A tryptophan on a short helix stood out at the binding site of the target, a Pseudomonas adhesin, among residues drawn mostly from strands and loops. The 63-residue minibinder laid a long strand along this site, pairing backbone to backbone, with a helix alongside. All structures and binding effects described here were computed, not measured.

Target sequence: MKARFLAIPFLALAAGSVTAAETIEKQIQVVAQVPTEKFFVEPVGNWMDDPQTLTWNPQREDFGDIRRQFQAKSTIGPVTAFLLNQPEVVSGIDKFGLSVTLAGKALGLTPVPLLTKEQAAAGTTMDFVVSAVKPTGGYKPGSYQGMVNMMFESEAPGGA

Starting binder sequence: MSEREWEVFYIAIVTFPNPTPEEREEHFRRLRRFREEGRRRIEEYIREHGGRLSRPIRSVTTR

Predicted starting complex, target first:
Amino acid sequence: MKARFLAIPFLALAAGSVTAAETIEKQIQVVAQVPTEKFFVEPVGNWMDDPQTLTWNPQREDFGDIRRQFQAKSTIGPVTAFLLNQPEVVSGIDKFGLSVTLAGKALGLTPVPLLTKEQAAAGTTMDFVVSAVKPTGGYKPGSYQGMVNMMFESEAPGGA
Amino acid sequence: MSEREWEVFYIAIVTFPNPTPEEREEHFRRLRRFREEGRRRIEEYIREHGGRLSRPIRSVTTR
């Protein structure tokens, strides 16, 4: 189990208690150590350490895909997911949308079933793909940035 | 007693592998605002629907 911490918020967190060096050590220990035995979702590998780059292909006049993997396991029940916001990237007033798929299923603002109870119990690796959606008239020049925010849920059947 | 757990990821998407100092500063500004606003929305959403985060919200930073 691995958890990541953010350097800049870490300094803000340190302002109230100990020296920066001691705060960093405590923050690392805390982030590393809350296992959840019932439900987890983890990136496969360390790609979550960095922003994900859409790479321009001048021959195609389009971006290549971002392709990564998540592993998920749950003894609670099935796993669903959705996006918290419409996925897009912006540069000033210019923007273009993103297409996000997980386990081969397109994600949007409403929950999508990803794993059955049985698949979740076994543990499943899911392909995570982010693609640029070419805007009408093509891409305008600029440095674009945005966020893909995902929320995963696993829920047991109600009581009894 | 119904069990429900959540996992949340913020994933930064960029088109610039080597940001200028201005691009990097703008990215951090947007990330901080986004995390503040997002955390409130996620906490409210979980409060309304029940359950708990299985671990802290996972977020990608820029280098």

## Trial 1: positions 6 and 60

Variant W6→Y + V60→F had higher predicted affinity than the starting design and was carried forward. On the binder strand, Y6 lay against target M151 and E153, as tryptophan had. In the loop, F60 kept target D50 and exchanged P51 for M147. Aromatic packing against methionine may have helped, although neither mutation was tested alone.

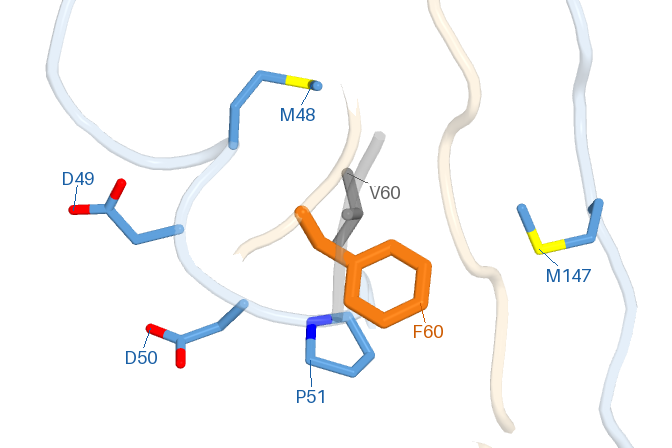
V60→F beside target D50, P51 and M147, with the old side chain gray, the new one orange and target residues blue. Throughout, dashed lines are the polar contacts of just the one model drawn; the discussion ignores those that don't recur across predictions.

## Trial 2: position 16

The effect of F16→E was to improve predicted binding, and it was retained. This loop phenylalanine had rested on target S143 and Q145, whereas glutamate only grazed S143, and binder E23 lost its hydrogen bond to that serine. These contacts did not explain the gain, though a charged residue may suit this polar edge better.

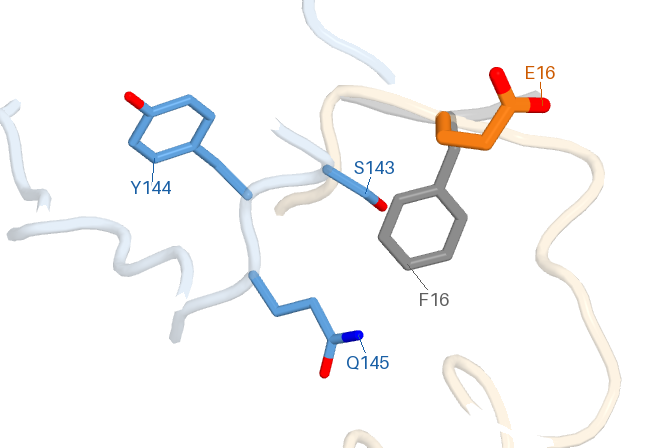
F16→E beside target S143, Y144 and Q145.

## Trial 3: positions 10 and 12

Y10→L + A12→G raised computed affinity, and both strand mutations were kept. L10 retained target N149 but left M147, while G12 gave up target P51 and preserved its backbone bond to Q52. Binder F28 now reached P51, and binder H27 and R30 gained hydrogen bonds to target S143 and Q145, respectively. Smaller strand side chains may have let the helix settle against the target.

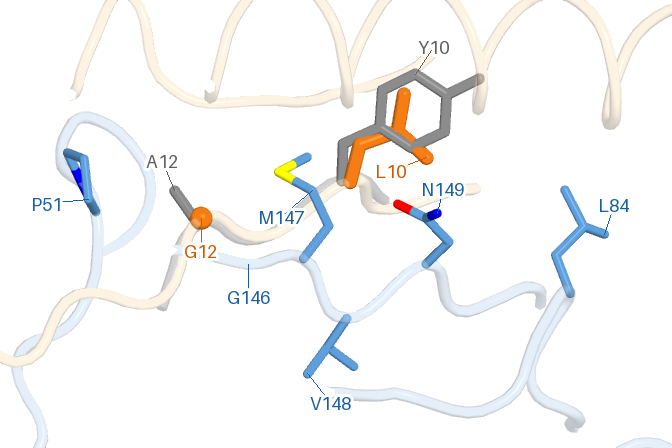
Y10→L + A12→G near target P51, M147 and N149.

## Trial 4: positions 14 and 41

Variant V14→L + R41→F had lower predicted affinity than the best design so far and was dropped. L14 kept the strand's backbone bonds but traded target T53 for Q145, which lost its hydrogen bond from binder R30. Helix position 41 shifted from target N85 to L84. The longer leucine may have disturbed the polar contacts around Q145.

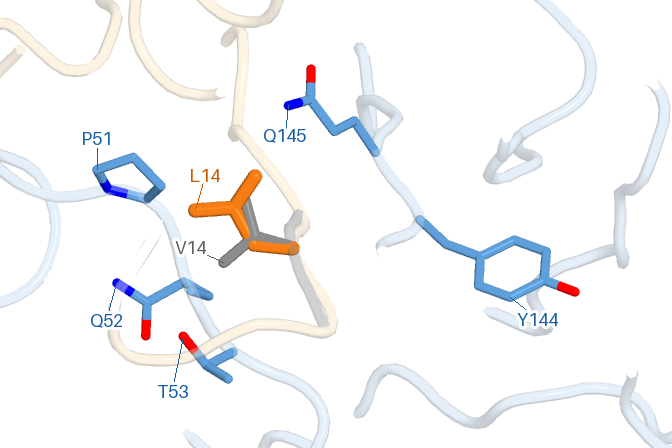
V14→L near target P51, T53 and Q145.

## Trial 5: position 34

The effect of F34→H was to reduce modelled binding, so phenylalanine stayed. This helix residue had covered target G146 and M147, but histidine reached only M147, and binder H27 and R30 lost their hydrogen bonds to target Q145. The larger, nonpolar ring probably seated the helix better.

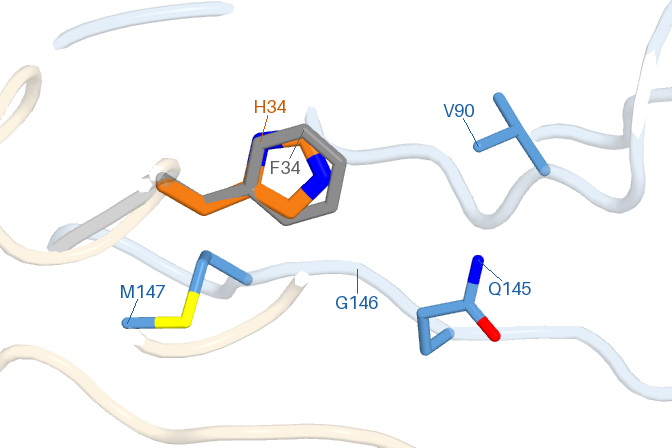
F34→H near target Q145, G146 and M147.

## Trial 6: position 13

I13→M left predicted affinity about unchanged and was not adopted. The strand isoleucine occupied a pocket formed by target L54, I66, V89, L98 and V148. Methionine lost V89 but added target Q52, V130, G146 and M147. The pocket apparently accepted either hydrophobic shape without rewarding extra reach.

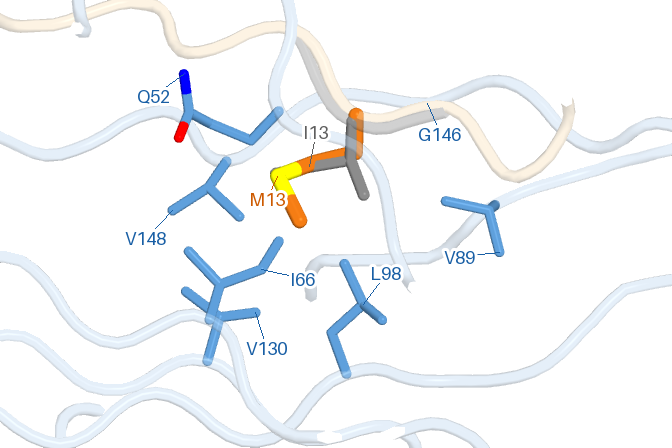
I13→M among target I66, V89, L98, V130 and V148.

## Trial 7: positions 5 and 7

Variant E5→D + E7→T was similar in computed affinity to the best design so far, which stood. D5 still met target F39 and I76. T7 kept target F39 and V41 but lost F40 and the side-chain hydrogen bond to the V41 backbone. Strand pairing with target S154 and F152 persisted, perhaps explaining the tolerance.

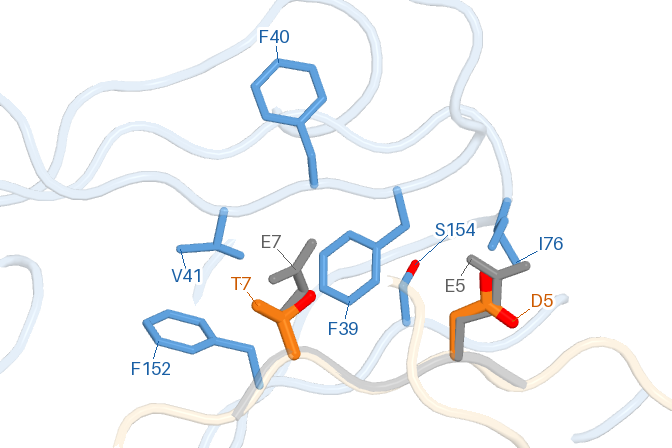
E5→D + E7→T near target F39, F40, V41 and I76.

## Trial 8: positions 4 and 59

R4→K + S59→T did essentially nothing to predicted binding and was set aside. On the strand, K4 remained against target E153 and E155 without arginine's salt bridges, suggesting that these contributed little. Loop residue T59, like serine, only brushed target M48.

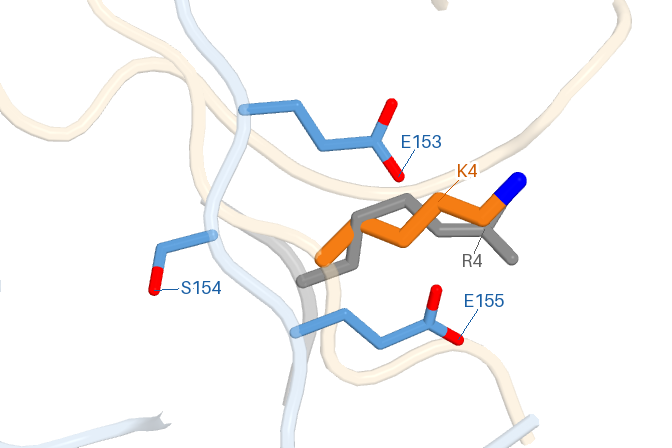
R4→K beside target E153, S154 and E155.

## Trial 9: positions 8 and 10

V8→Q + L10→Q lowered modelled affinity and was discarded. Q8 kept target M151 and gained a hydrogen bond to N149, while position 10 moved from target N149 to M147. Binder I46 lost contact with M151. The new bond may not have repaid the cost of placing polar amides on the strand beside these methionines.

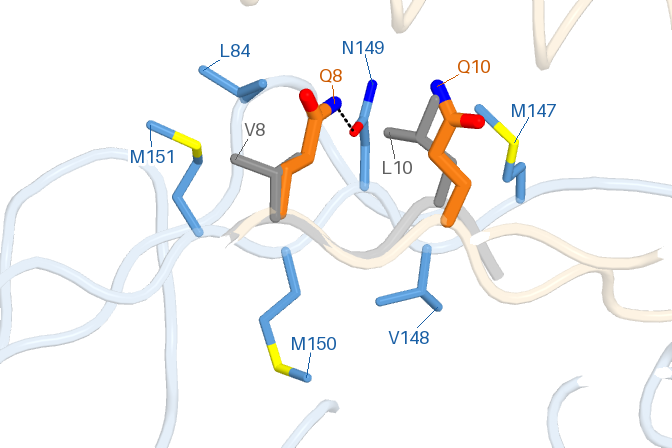
V8→Q + L10→Q near target M147, N149 and M151.

## Trial 10: positions 30 and 60

Variant R30→H + F60→M had far lower predicted affinity and was not kept. On the helix, H30 touched target V90 and Q145 but lacked arginine's hydrogen bond to Q145. In the loop, M60 retained target D50 and P51 but lost M147. Losing either the long hydrogen-bond donor or the aromatic ring could have been responsible.

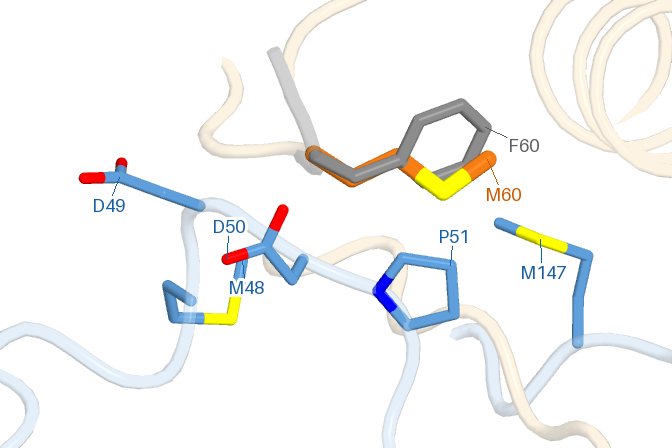
F60→M beside target D50, P51 and M147.

## Trial 11: positions 15 and 45

The effect of T15→G + Y45→W was to reduce computed binding sharply, and the pair was rejected. Just beyond the strand, glycine kept the backbone pairing with target Y144 but lost threonine's additional hydrogen bond there and its packing against target L54, F63 and Y144. Helix residue W45 added target L84 to F82 and M151. The space vacated at position 15 seemed the likelier cause.

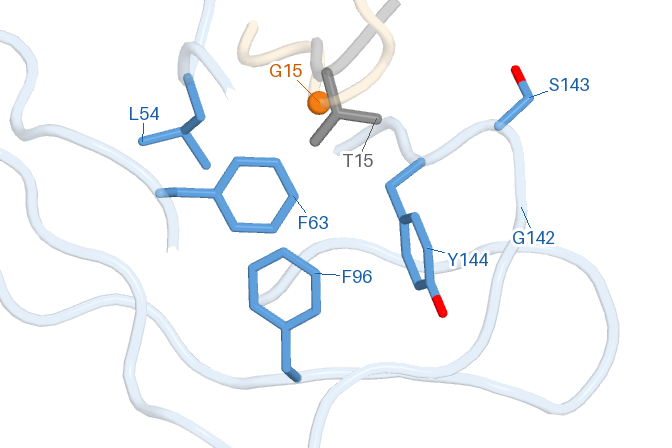
T15→G near target L54, F63 and Y144.

## Trial 12: positions 15 and 31

T15→Y + L31→E lowered predicted affinity and was also dropped. Y15 preserved threonine's packing and added target W56 but, like glycine, lacked the side-chain hydrogen bond to the Y144 backbone. On the helix, E31 scarcely reached target P51 and Q145, where leucine had packed. Both the missing bond and the reduced nonpolar cover may have mattered.

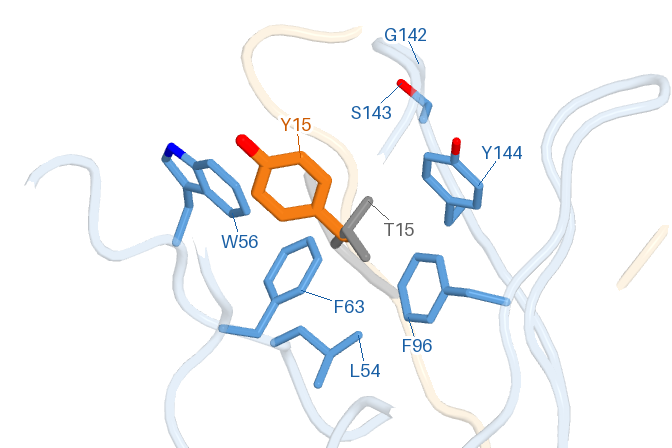
T15→Y near target L54, W56, F63 and Y144.

## Trial 13: positions 11 and 14

Variant I11→M + V14→D had far lower modelled affinity than the best design so far and was discarded. M11 kept target W47, M48 and F128 and added Q52. D14 hydrogen-bonded to target T53 but lost valine's packing against P51 and T53, and binder G12 lost its backbone bond to Q52. A charge on that surface, or methionine crowding Q52, may have disrupted strand pairing.

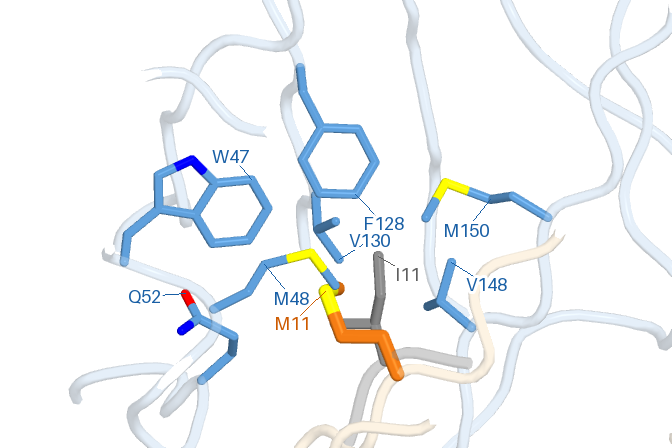
I11→M among target W47, M48, Q52 and F128.

## Trial 14: positions 42 and 45

I42→V + Y45→F made essentially no difference to predicted binding and was not adopted. V42 still touched target L84, and F45 kept target F82 and M151 while adding L84. This helix face apparently tolerated conservative hydrophobic changes, including loss of the tyrosine hydroxyl.

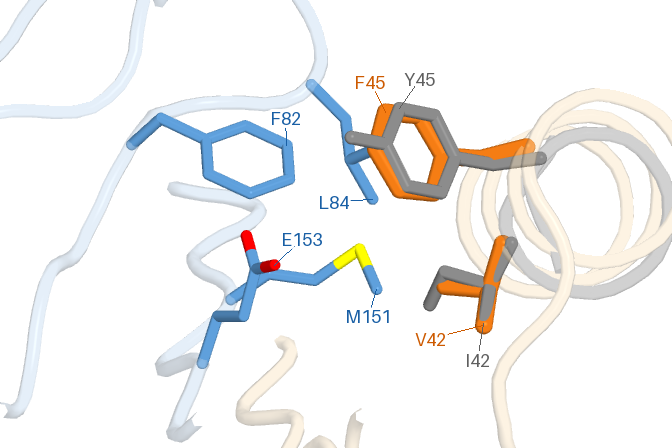
I42→V + Y45→F near target F82, L84 and M151.

## Trial 15: positions 9 and 35

F9→L + R35→F greatly lowered computed affinity and was rejected. Strand residue F9 had filled a pocket lined by target V41, P43, M48, F70 and F152, and leucine no longer reached P43. On the helix, R35 had only skimmed target M147, and F35 made no lasting contact. An underfilled pocket was a plausible cause, although the helix mutation could have contributed.

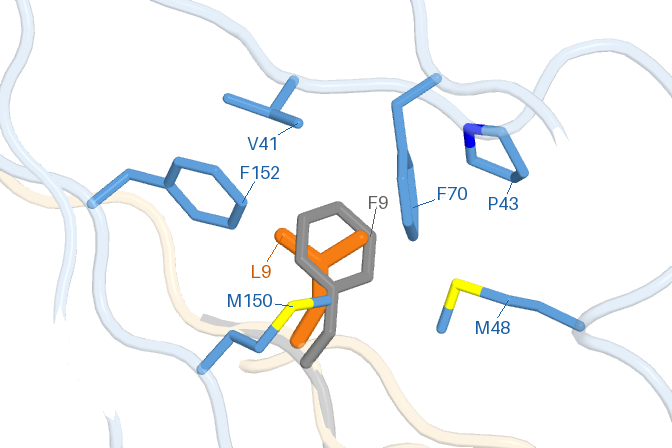
F9→L among target V41, P43, M48, F70 and F152.

## Trial 16: positions 9 and 14

Variant F9→A + V14→S had far lower predicted affinity and was not retained. A9 gained target M150 but lost V41, P43 and F152, while S14 no longer packed against target P51 and T53. Both residues kept their backbone bonds, suggesting that strand pairing could not compensate for lost hydrophobic packing.

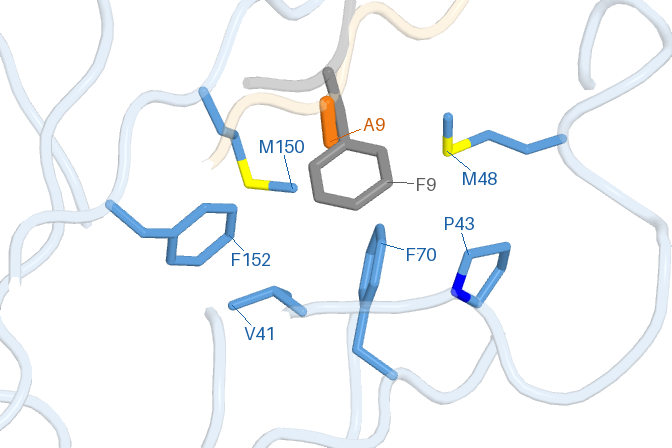
F9→A among target V41, P43, M150 and F152.

## The resulting design

The best design overall came from trial 3 and carried W6→Y + Y10→L + A12→G + F16→E + V60→F. Its predicted binding was far better than that of the start.

Final binder sequence: MSEREYEVFLIGIVTEPNPTPEEREEHFRRLRRFREEGRRRIEEYIREHGGRLSRPIRSFTTR

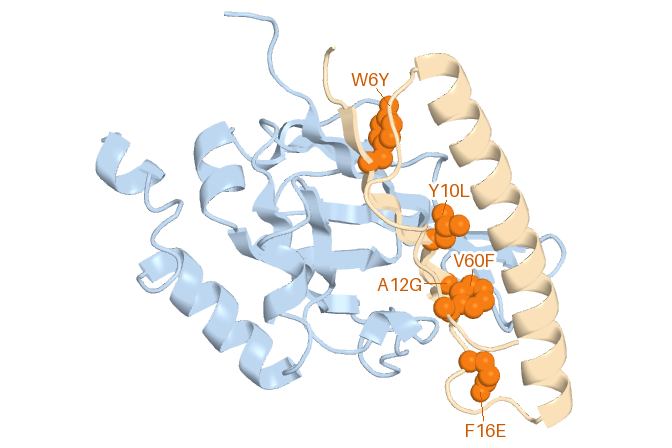
The final complex, with the target pale blue, the binder pale orange and side chains that differ from the start as orange spheres.

## What the target favored

The predictions favored a binder strand paired along target Y144 to S154 and anchored by hydrophobic side chains: an aromatic ring at binder position 9, isoleucine at 11, isoleucine or methionine at 13, and a compact valine at 14. Threonine at 15 supplied both packing and a hydrogen bond. Leucine at 10 with glycine at 12 was preferred, as was glutamate at 16. Around target Q145 to M147, the favored binder residues were a hydrogen-bonding arginine at 30 and phenylalanines at 34 and 60. Binder positions 4, 5, 7, 42, 45 and 59 tolerated the modest changes tried.

Only positions 13, 16 and 34 were mutated alone, so the other preferences were inferred from pairs. With that caveat, the predictions argued against shrinking binder F9, making V14 longer or polar, replacing T15, or introducing polar side chains at 8, 10, 31 or 34.